# Redesigning a minibinder against ubiquitin-conjugating enzyme E2 G2

Target, ubiquitin-conjugating enzyme E2 G2: MAGYALKRLMAEYKQLTLNPPEGIIAGPISEDNFFEWECLITGPDETCFENGVFPARIIFPQDYPLSPPKMQFTCDIFHPNIYPDGRVCISILHSPGDDPTGYESSAERWSPVQSIEKILLSVVSMLAEPNDESAANVNAAKMWREDRLQFERIADSLVRKTLCLPPNTSL

Starting binder, an 84-residue minibinder: DEEEFRRMKSKLKLIVKIALKAVDDSDDDDDEDDEMREKFEDILEKIKKSKNIEQLREVKSELKDAIPSNNSAGAVLRKFLENL

Co-folded model of the target and the binder:
């Protein structure tokens, strides 16, 4: 059973290496552990995240692809669909039935036909178009709706912290 | 062998393109960002011209030295580079 998960993860890694999405690099932390990946995601053009390079971690379950992985940014990022601790909260990362009251729609939820590539592209789409209906960061979601300029100032300030800074000039 | 060469070349190109994005469009007052951009652009050209895995290993070493270790994105890029 773990053999199915490993074979699937190895196949997806091969595909990502041969056909990487623009601005995204992802892969296992070591070849001895395909169930834990590290990735870098660059911010989508023409958004307040545009110049950011955002590291994240992806943890795969032993029954992958039956269950979705969990994804967490390891940098500070201000976004309605990202918890303050970096955990990513989007529908593709949630199995149908994870929420007893969630029978409204399971469209866009996890299924075994989804892929790591689709997760990564969905995260980029989320960065460009926040979904404030299912807020993981309530303050970010409120600000996105009610004070877009302040949201963008805060997001941009955190983006600048992900850039390569010049050497310290502390006199 | 030849598949390893192609994989390494493709991965090195991806790493340097991400590094280029990470140095893009900082404050206007910082000439060091311009120097760093030129360094990464030079490295990218060397990767494109590489014909064997030994040339890629030399460029990998140069790229590792060029990626700063004092921010989280640089640390992750260096980790991907070390795993080649």
């Amino acid at each position: 059973m773990a053999g199915y998960a490993l074979k699937r993860l190895m196949a997806e890694y091969k595909q990502l290496t041969l056909n990487p999405p623009e601005g995204i690099i992802a892969g296992p932390i070591s070849e001895d552990n395909f169930f834990e990946w590290e990735c870098l995601i660059t911010g989508p053009d023409e958004t307040c995240f545009e110049n950011g390079v955002f590291p994240a971690r992806i943890i795969f379950p032993q029954d992958y692809p039956l269950s979705p992985p969990k994804m967490q940014f390891t940098c500070d990022i201000f976004h309605p669909n990202i918890y303050p601790d970096g955990r990513v909260c989007i529908s593709i990362l949630h199995s149908p039935g994870d929420d007893p009251t969630g029978y409204e729609s399971s469209a866009e939820r996890w299924s075994p036909v989804q892929s790591i590539e689709k997760i990564l592209l969905s995260v980029v789409s989320m960065l460009a178009e926040p979904n404030d209906e299912s807020a993981a960061n309530v303050n970010a979601a409120k600000m996105w709706r009610e004070d877009r300029l302040q949201f963008e100032r805060i997001a941009d300030s955190l983006v600048r912290k992900t850039l390569c800074l010049p050497p310290n000039t502390s006199l | 062998d030849e598949e390893e060469f192609r994989r390494m070349k493709s991965k090195l190109k991806l790493i340097v393109k991400i590094a280029l994005k990470a140095v893009d469009d900082s404050d206007d007052d910082d000439d060091e960002d311009d120097e760093m951009r030129e360094k990464f652009e030079d490295i990218l050209e060397k990767i494109k011209k590489s014909k064997n895995i030994e040339q890629l290993r030399e460029v990998k070493s140069e790229l590792k030295d060029a990626i700063p270790s004092n921010n989280s994105a640089g640390a992750v890029l260096r980790k991907f580079l070390e795993n080649l």

The target site centers on a hydrophobic patch built from I24, I25, L40 and V53. Around it lie the acidic residues E38 and D45, the basic R160, and a tail running from T162 to P167 that is rich in leucine and proline. The starting binder covered the patch with helix 1 (L14, I15, I18, A22) and helix 4 (A73, V76, L77, F80). Its K21 paired with the target's D45, K79 with E38 and D27 with R160.

Every structure and every binding outcome here was computed; none has been tested by experiment. In each round, substitutions were made on the best design so far and carried forward only if the new version was predicted to bind better.

## Round 1: I18M

I18M, in helix 1, was predicted to bind more weakly. I18 had sat against the target's I25, T42 and V53. The position of M18 could not be modelled reliably, and since both side chains are hydrophobic, polarity does not explain the loss.

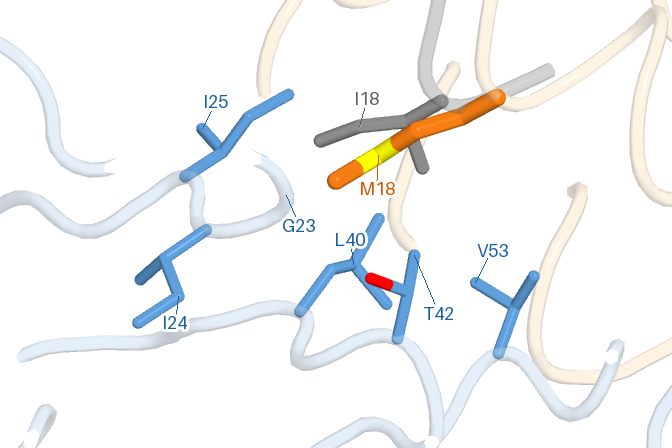
Close-up of I18M, with the old side chain gray, the new one orange and target residues G23, I24, I25, L40, T42 and V53 blue. Here and below, any dashes link polar atoms that lie close in one sampled model; some don't hold up in repeat predictions, and the text doesn't count them.

## Round 2: K21M + D25E + L77F

K21M, D25E and L77F together lowered the predicted affinity. K21 had formed a salt bridge with the target's D45 and touched T42; D25 had only grazed N51, and L77 had rested on L40. The new contacts were not modelled reliably. Methionine cannot pair with D45, which may have contributed, but the three effects cannot be separated.

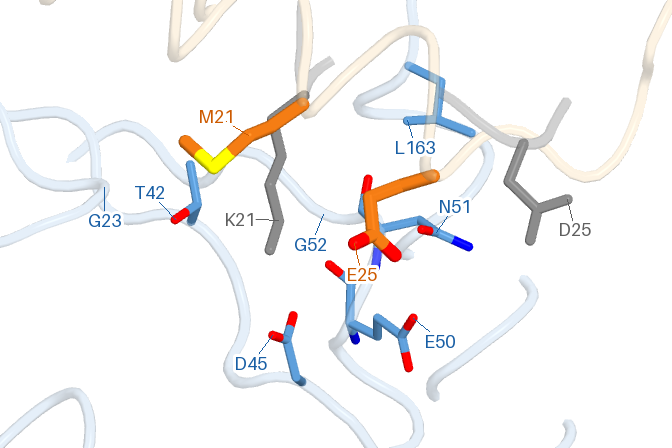
Close-up of K21M and D25E, laid onto the earlier design's pose, near target residues T42, D45, E50 and N51.

## Round 3: K21F

K21F, tested alone, was computed to be unfavorable. The best design so far still had K21 bridging to the target's D45 and lying along T42. No trustworthy placement emerged for F21, but an uncharged aromatic ring cannot replace that salt bridge, a likely reason for the drop.

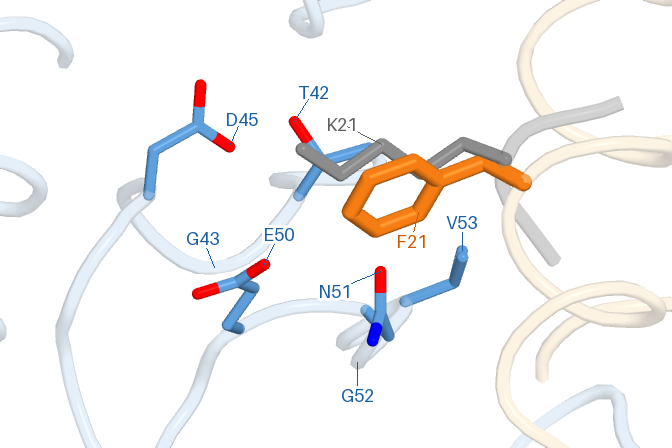
Close-up of K21F near target residues T42, D45, N51 and V53.

## Round 4: L14Q

L14Q, in helix 1, raised the predicted affinity and was kept. L14 had covered the target's P20, I24 and I25. Q14 still touched P20 and I25, and its side chain added a hydrogen bond to the backbone of I24. Binder residues V23, N71 and A73 also gained contacts with L165 or L163. Glutamine probably suits this spot because it can cover the surface and also satisfy a polar backbone group.

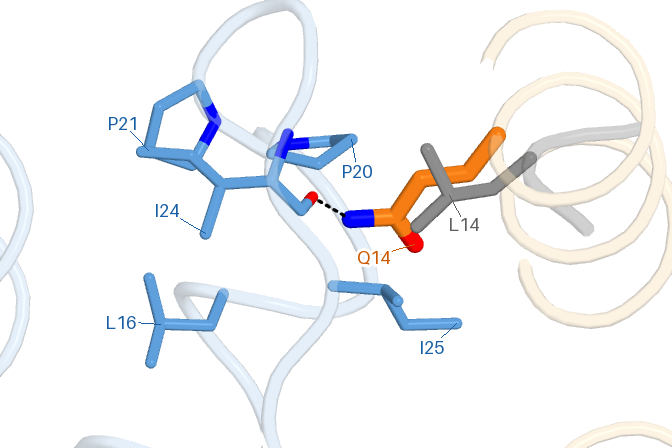
Close-up of L14Q near target residues P20, P21, I24 and I25.

## Round 5: A19M + F80L

With A19M and F80L, the modelled interaction got weaker. M19 made firmer contact with the target's L163, which A19 had only brushed. In helix 4, F80 had spanned I25, A26, G27 and E38, while L80 kept only I25. The smaller, non-aromatic side chain may have left part of the surface uncovered, though the pair was not tested separately.

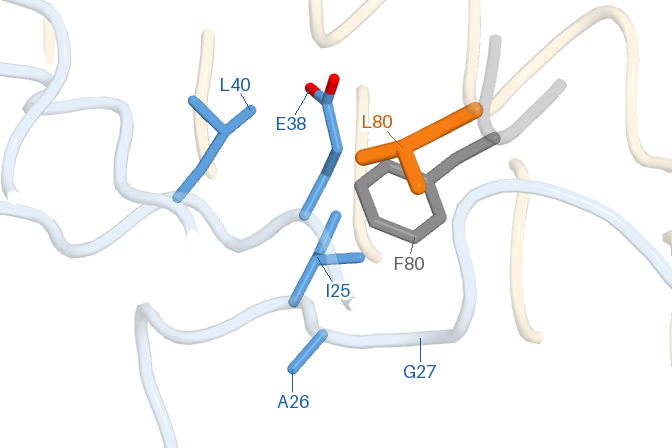
Close-up of F80L near target residues I25, A26, G27 and E38.

## Round 6: D27W + P68F + A73L

The combination of D27W, P68F and A73L caused a large fall in predicted affinity. D27 had sat lightly beside the target's R160, P68 against L163 and L165, and A73 against V53 and L163. None of the replacements could be placed with confidence. All three are bulkier, so crowding is a plausible cause, but the blame cannot be divided.

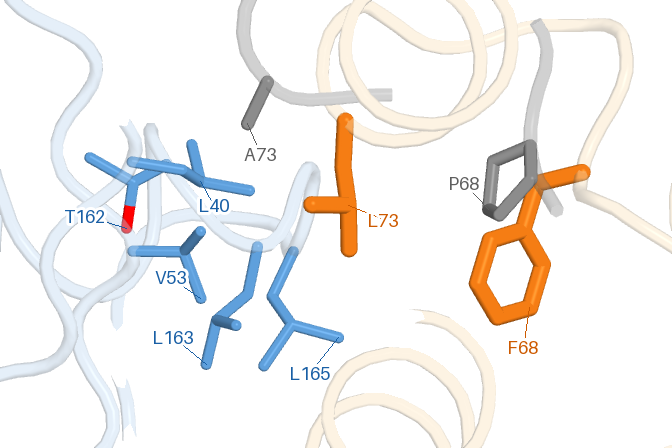
Close-up of P68F and A73L near target residues V53, T162, L163 and L165.

## Round 7: F80H

F80H, this time on its own, had a negative predicted effect. H80 stayed against the target's I25, A26 and G27, and its side chain gained a hydrogen bond to the backbone of E38. Elsewhere, N71 lost its contact with L163. In this version of the binder, the more polar ring was perhaps a poorer match for I25.

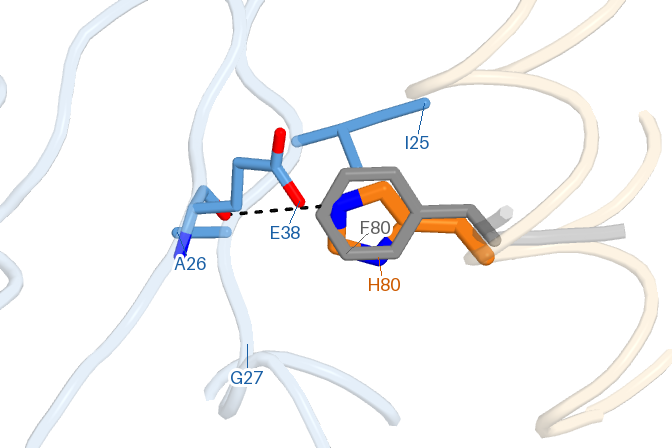
Close-up of F80H near target residues I25, A26, G27 and E38.

## Round 8: D33V + N83R

D33V and N83R together were predicted to bind more tightly, and both were kept. D33, in helix 2, had only skimmed the target's L165; V33 settled on P166. At the end of helix 4, N83 had lightly touched P28 and I29. R83 formed a salt bridge with E38 and a side-chain hydrogen bond to the backbone of I29. A hydrophobic residue facing proline and a positive charge facing E38 both make chemical sense, but neither was isolated.

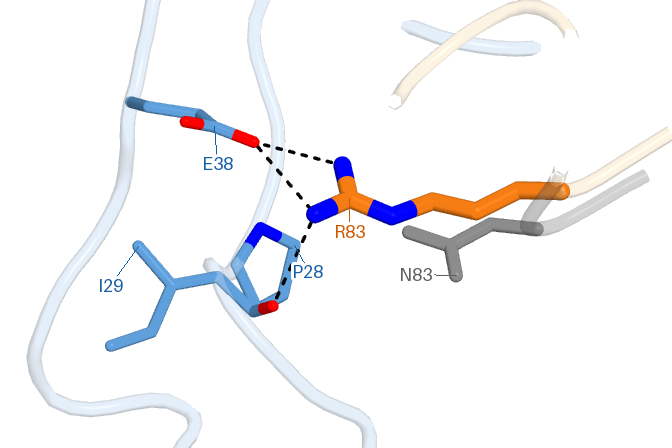
Close-up of N83R near target residues P28, I29 and E38.

## Round 9: I18M + K79R

I18M and K79R together were computed to be unfavorable. M18 gave up the target's G23 but reached I24 and L40, keeping I25, T42 and V53. R79 preserved the salt bridge to E38 while lying close to R57, which is also positive. That repulsion may have cost something, but the contacts alone do not settle the matter.

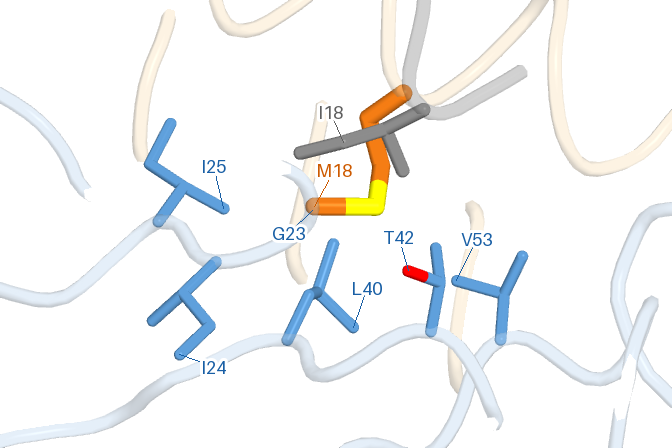
Close-up of I18M near target residues G23, I24, I25, L40, T42 and V53.

## Round 10: I18M

I18M, now alone on the improved binder, sharply reduced the predicted affinity. M18 touched the same target residues as in the previous round, more of the hydrophobic patch than I18 had, and R83 gained a side-chain hydrogen bond to the backbone of P28. The binder's pose also shifted. The contacts do not explain so large a loss.

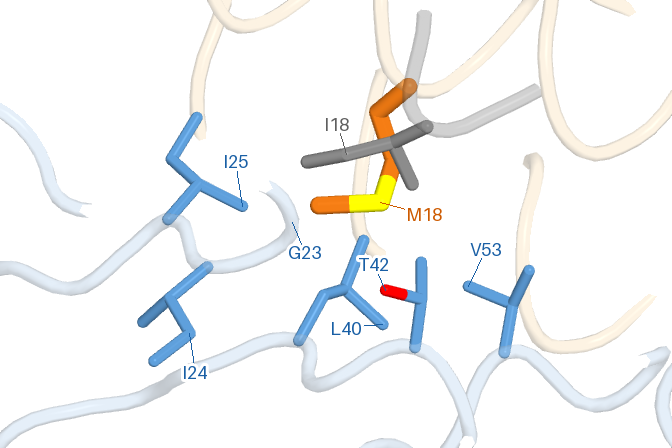
Close-up of I18M on the later design, near target residues I24, I25, L40, T42 and V53.

## Round 11: V23L + D25A

V23L and D25A left the modelled interaction weaker. V23 had lightly touched the target's N51 and L165, and L23 held no steady contact. A25, by contrast, met N51, where D25 had made no lasting contact. The loss around V23 may matter more than the gain at A25, but the two were not separated.

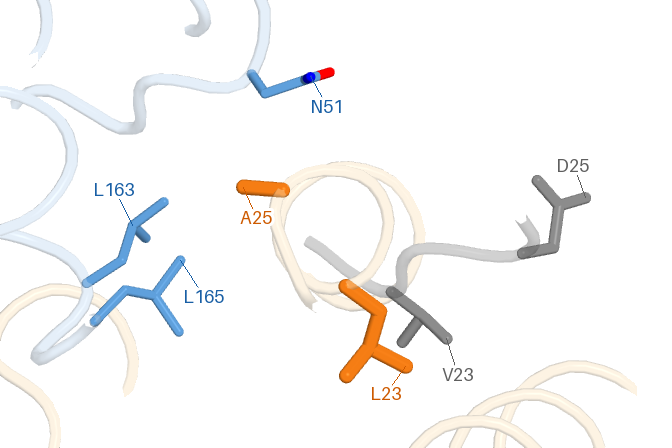
Close-up of V23L and D25A, with the old binder laid onto the new pose, near target residues N51, L163 and L165.

## Round 12: I18M + L77Y + F80H

I18M, L77Y and F80H were together predicted to bind much more weakly. M18 traded the target's V53 for L40, Y77 held L40 and added V53, and H80 lost E38. Tyrosine and histidine bring polarity to a largely hydrophobic patch, a possible part of the cost.

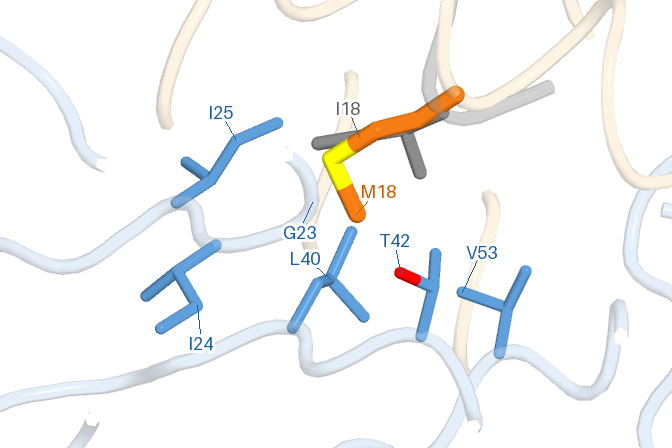
Close-up of I18M in the triple variant, near target residues G23, I25, L40, T42 and V53.

## Round 13: K21E + V33A + A73M

K21E, V33A and A73M brought a steep drop in predicted affinity. K21 had bridged to the target's D45, V33 had covered P166, and A73 had touched V53 and L163. The replacements had no dependable placement. E21 would put a negative charge where a positive one had faced D45, a likely but unisolated contributor.

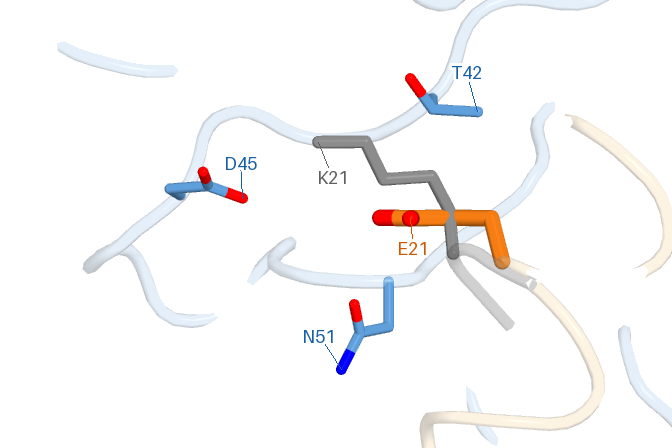
Close-up of K21E near target residues T42, D45 and N51.

## Round 14: I18W + D30Y + P68V

The predicted effect of I18W, D30Y and P68V was strongly negative. I18 had contacted the target's G23, I25, T42 and V53, and P68 had contacted L163 and C164; D30 had no steady partner. The new arrangement was uncertain. Tryptophan may simply be too large for the space I18 filled.

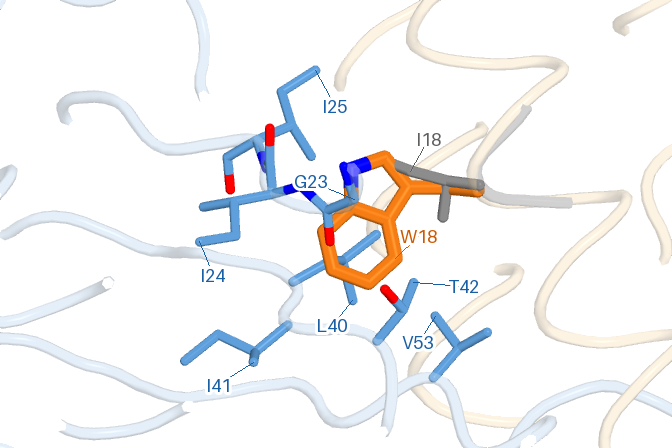
Close-up of I18W, laid onto the earlier design's pose, near target residues G23, I25, L40, T42 and V53.

## Round 15: A22G + A73P + V76I

A22G, A73P and V76I together were computed to be favorable, and all three were kept. G22 swapped A22's contact with the target's L163 for light touches from N51 to L165. P73 kept V53 and exchanged L163 for T162 and C164, while I76 held E38 and L40 as V76 had. Glycine's small size may have eased the fit, but no single substitution can claim the gain.

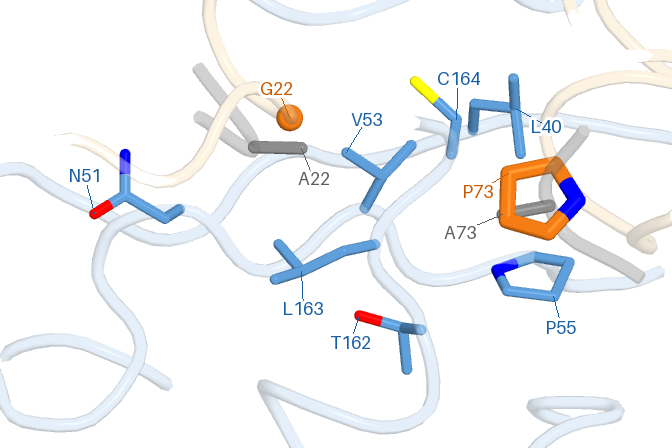
Close-up of A22G and A73P near target residues V53, T162, L163 and C164.

## Round 16: R7E + Q14F + G22A

R7E, Q14F and G22A together cut the predicted affinity heavily. E7 lost R7's contact with the target's T17. F14 covered P20, I24 and I25 but gave up Q14's hydrogen bond to the backbone of I24. A22 touched V53 and L165, while binder residue D24 lost a salt bridge with R160. Losing these polar links may account for some of the decline.

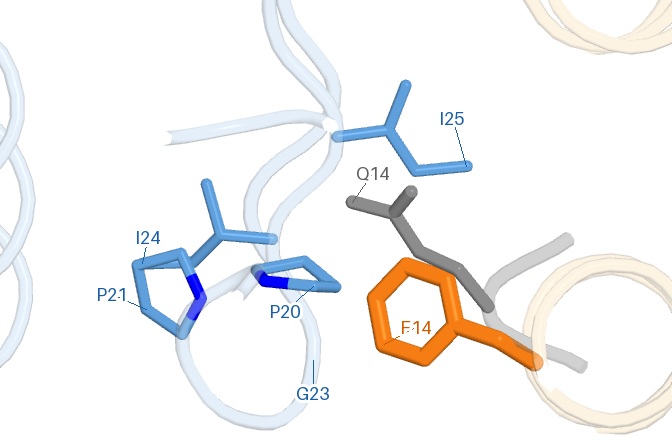
Close-up of Q14F near target residues P20, P21, I24 and I25.

## Round 17: I18L + P68M + P73W

With I18L, P68M and P73W, predicted affinity fell by a wide margin. I18 had met the target's G23, I24, I25 and T42, P68 had met L165, and P73 had met V53, T162 and C164. The model gave no reliable view of the new side chains. W73 is far bulkier than proline and may have crowded the site.

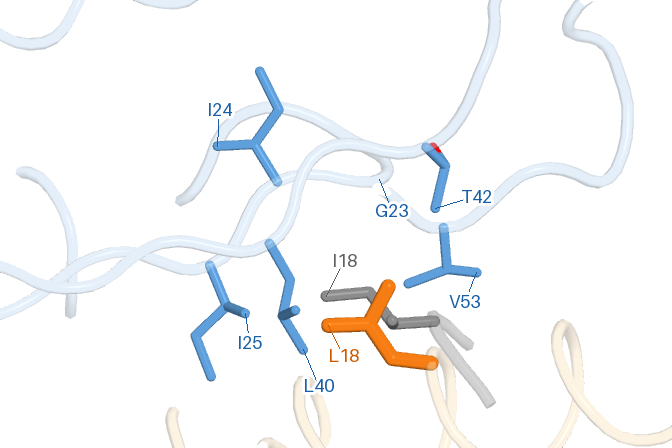
Close-up of I18L near target residues G23, I24, I25, L40 and T42.

## Round 18: K11N + D25A + F80H

K11N, D25A and F80H together made the modelled interaction stronger, and all were kept. N11's side chain formed a hydrogen bond to the backbone of the target's T17. A25 removed a negative charge near E50, probably easing repulsion, and its backbone bonded to R160. H80 kept only I25. F80H had lowered predicted affinity when tested alone, so its own share here is unclear.

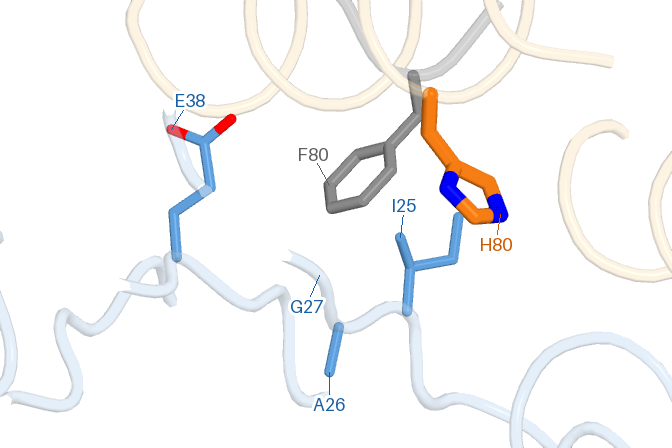
Close-up of F80H in the triple variant, near target residues I25, A26, G27 and E38.

## The final design

The last version was the best overall, with a much higher predicted affinity than the starting binder. It carries K11N, L14Q, A22G, D25A, D33V, A73P, V76I, F80H and N83R.

Final binder: DEEEFRRMKSNLKQIVKIALKGVDASDDDDDEVDEMREKFEDILEKIKKSKNIEQLREVKSELKDAIPSNNSPGAILRKHLERL

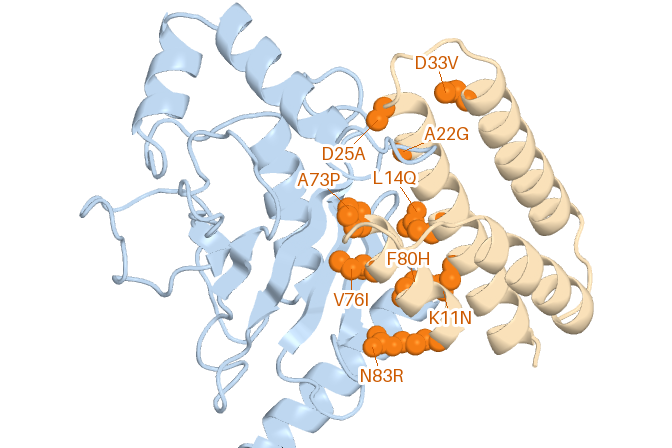
The whole final complex, with the target pale blue, the binder pale orange and the side chains that differ from the start shown as orange spheres.

## What this target wants from a binder

The predictions favor a compact hydrophobic core ringed by well-placed charges. Binder position 18 faces the target's G23, I25, T42 and V53, and isoleucine is the residue to keep. Methionine lost even when tested alone, and leucine and tryptophan appeared only in losing combinations. L77 and I76 cover L40, and aromatic replacements at 77 also appeared only in losing sets.

Position 21 should stay lysine, opposite D45: phenylalanine alone lost, and methionine and glutamate sat in losing groups. Positive charge at 79 and 83 suits E38, though R83 was never isolated. Glutamine at 14 has the clearest support of any change, since it improved the prediction by itself through polar contact with the target's backbone.

Near the target's tail, the predictions favor small or hydrophobic residues: glycine at 22, valine at 33 and proline at 68 and 73. Larger side chains at 73 are best avoided, although each was tested in company. Position 80 remains unsettled, because histidine lost alone but belongs to the final design.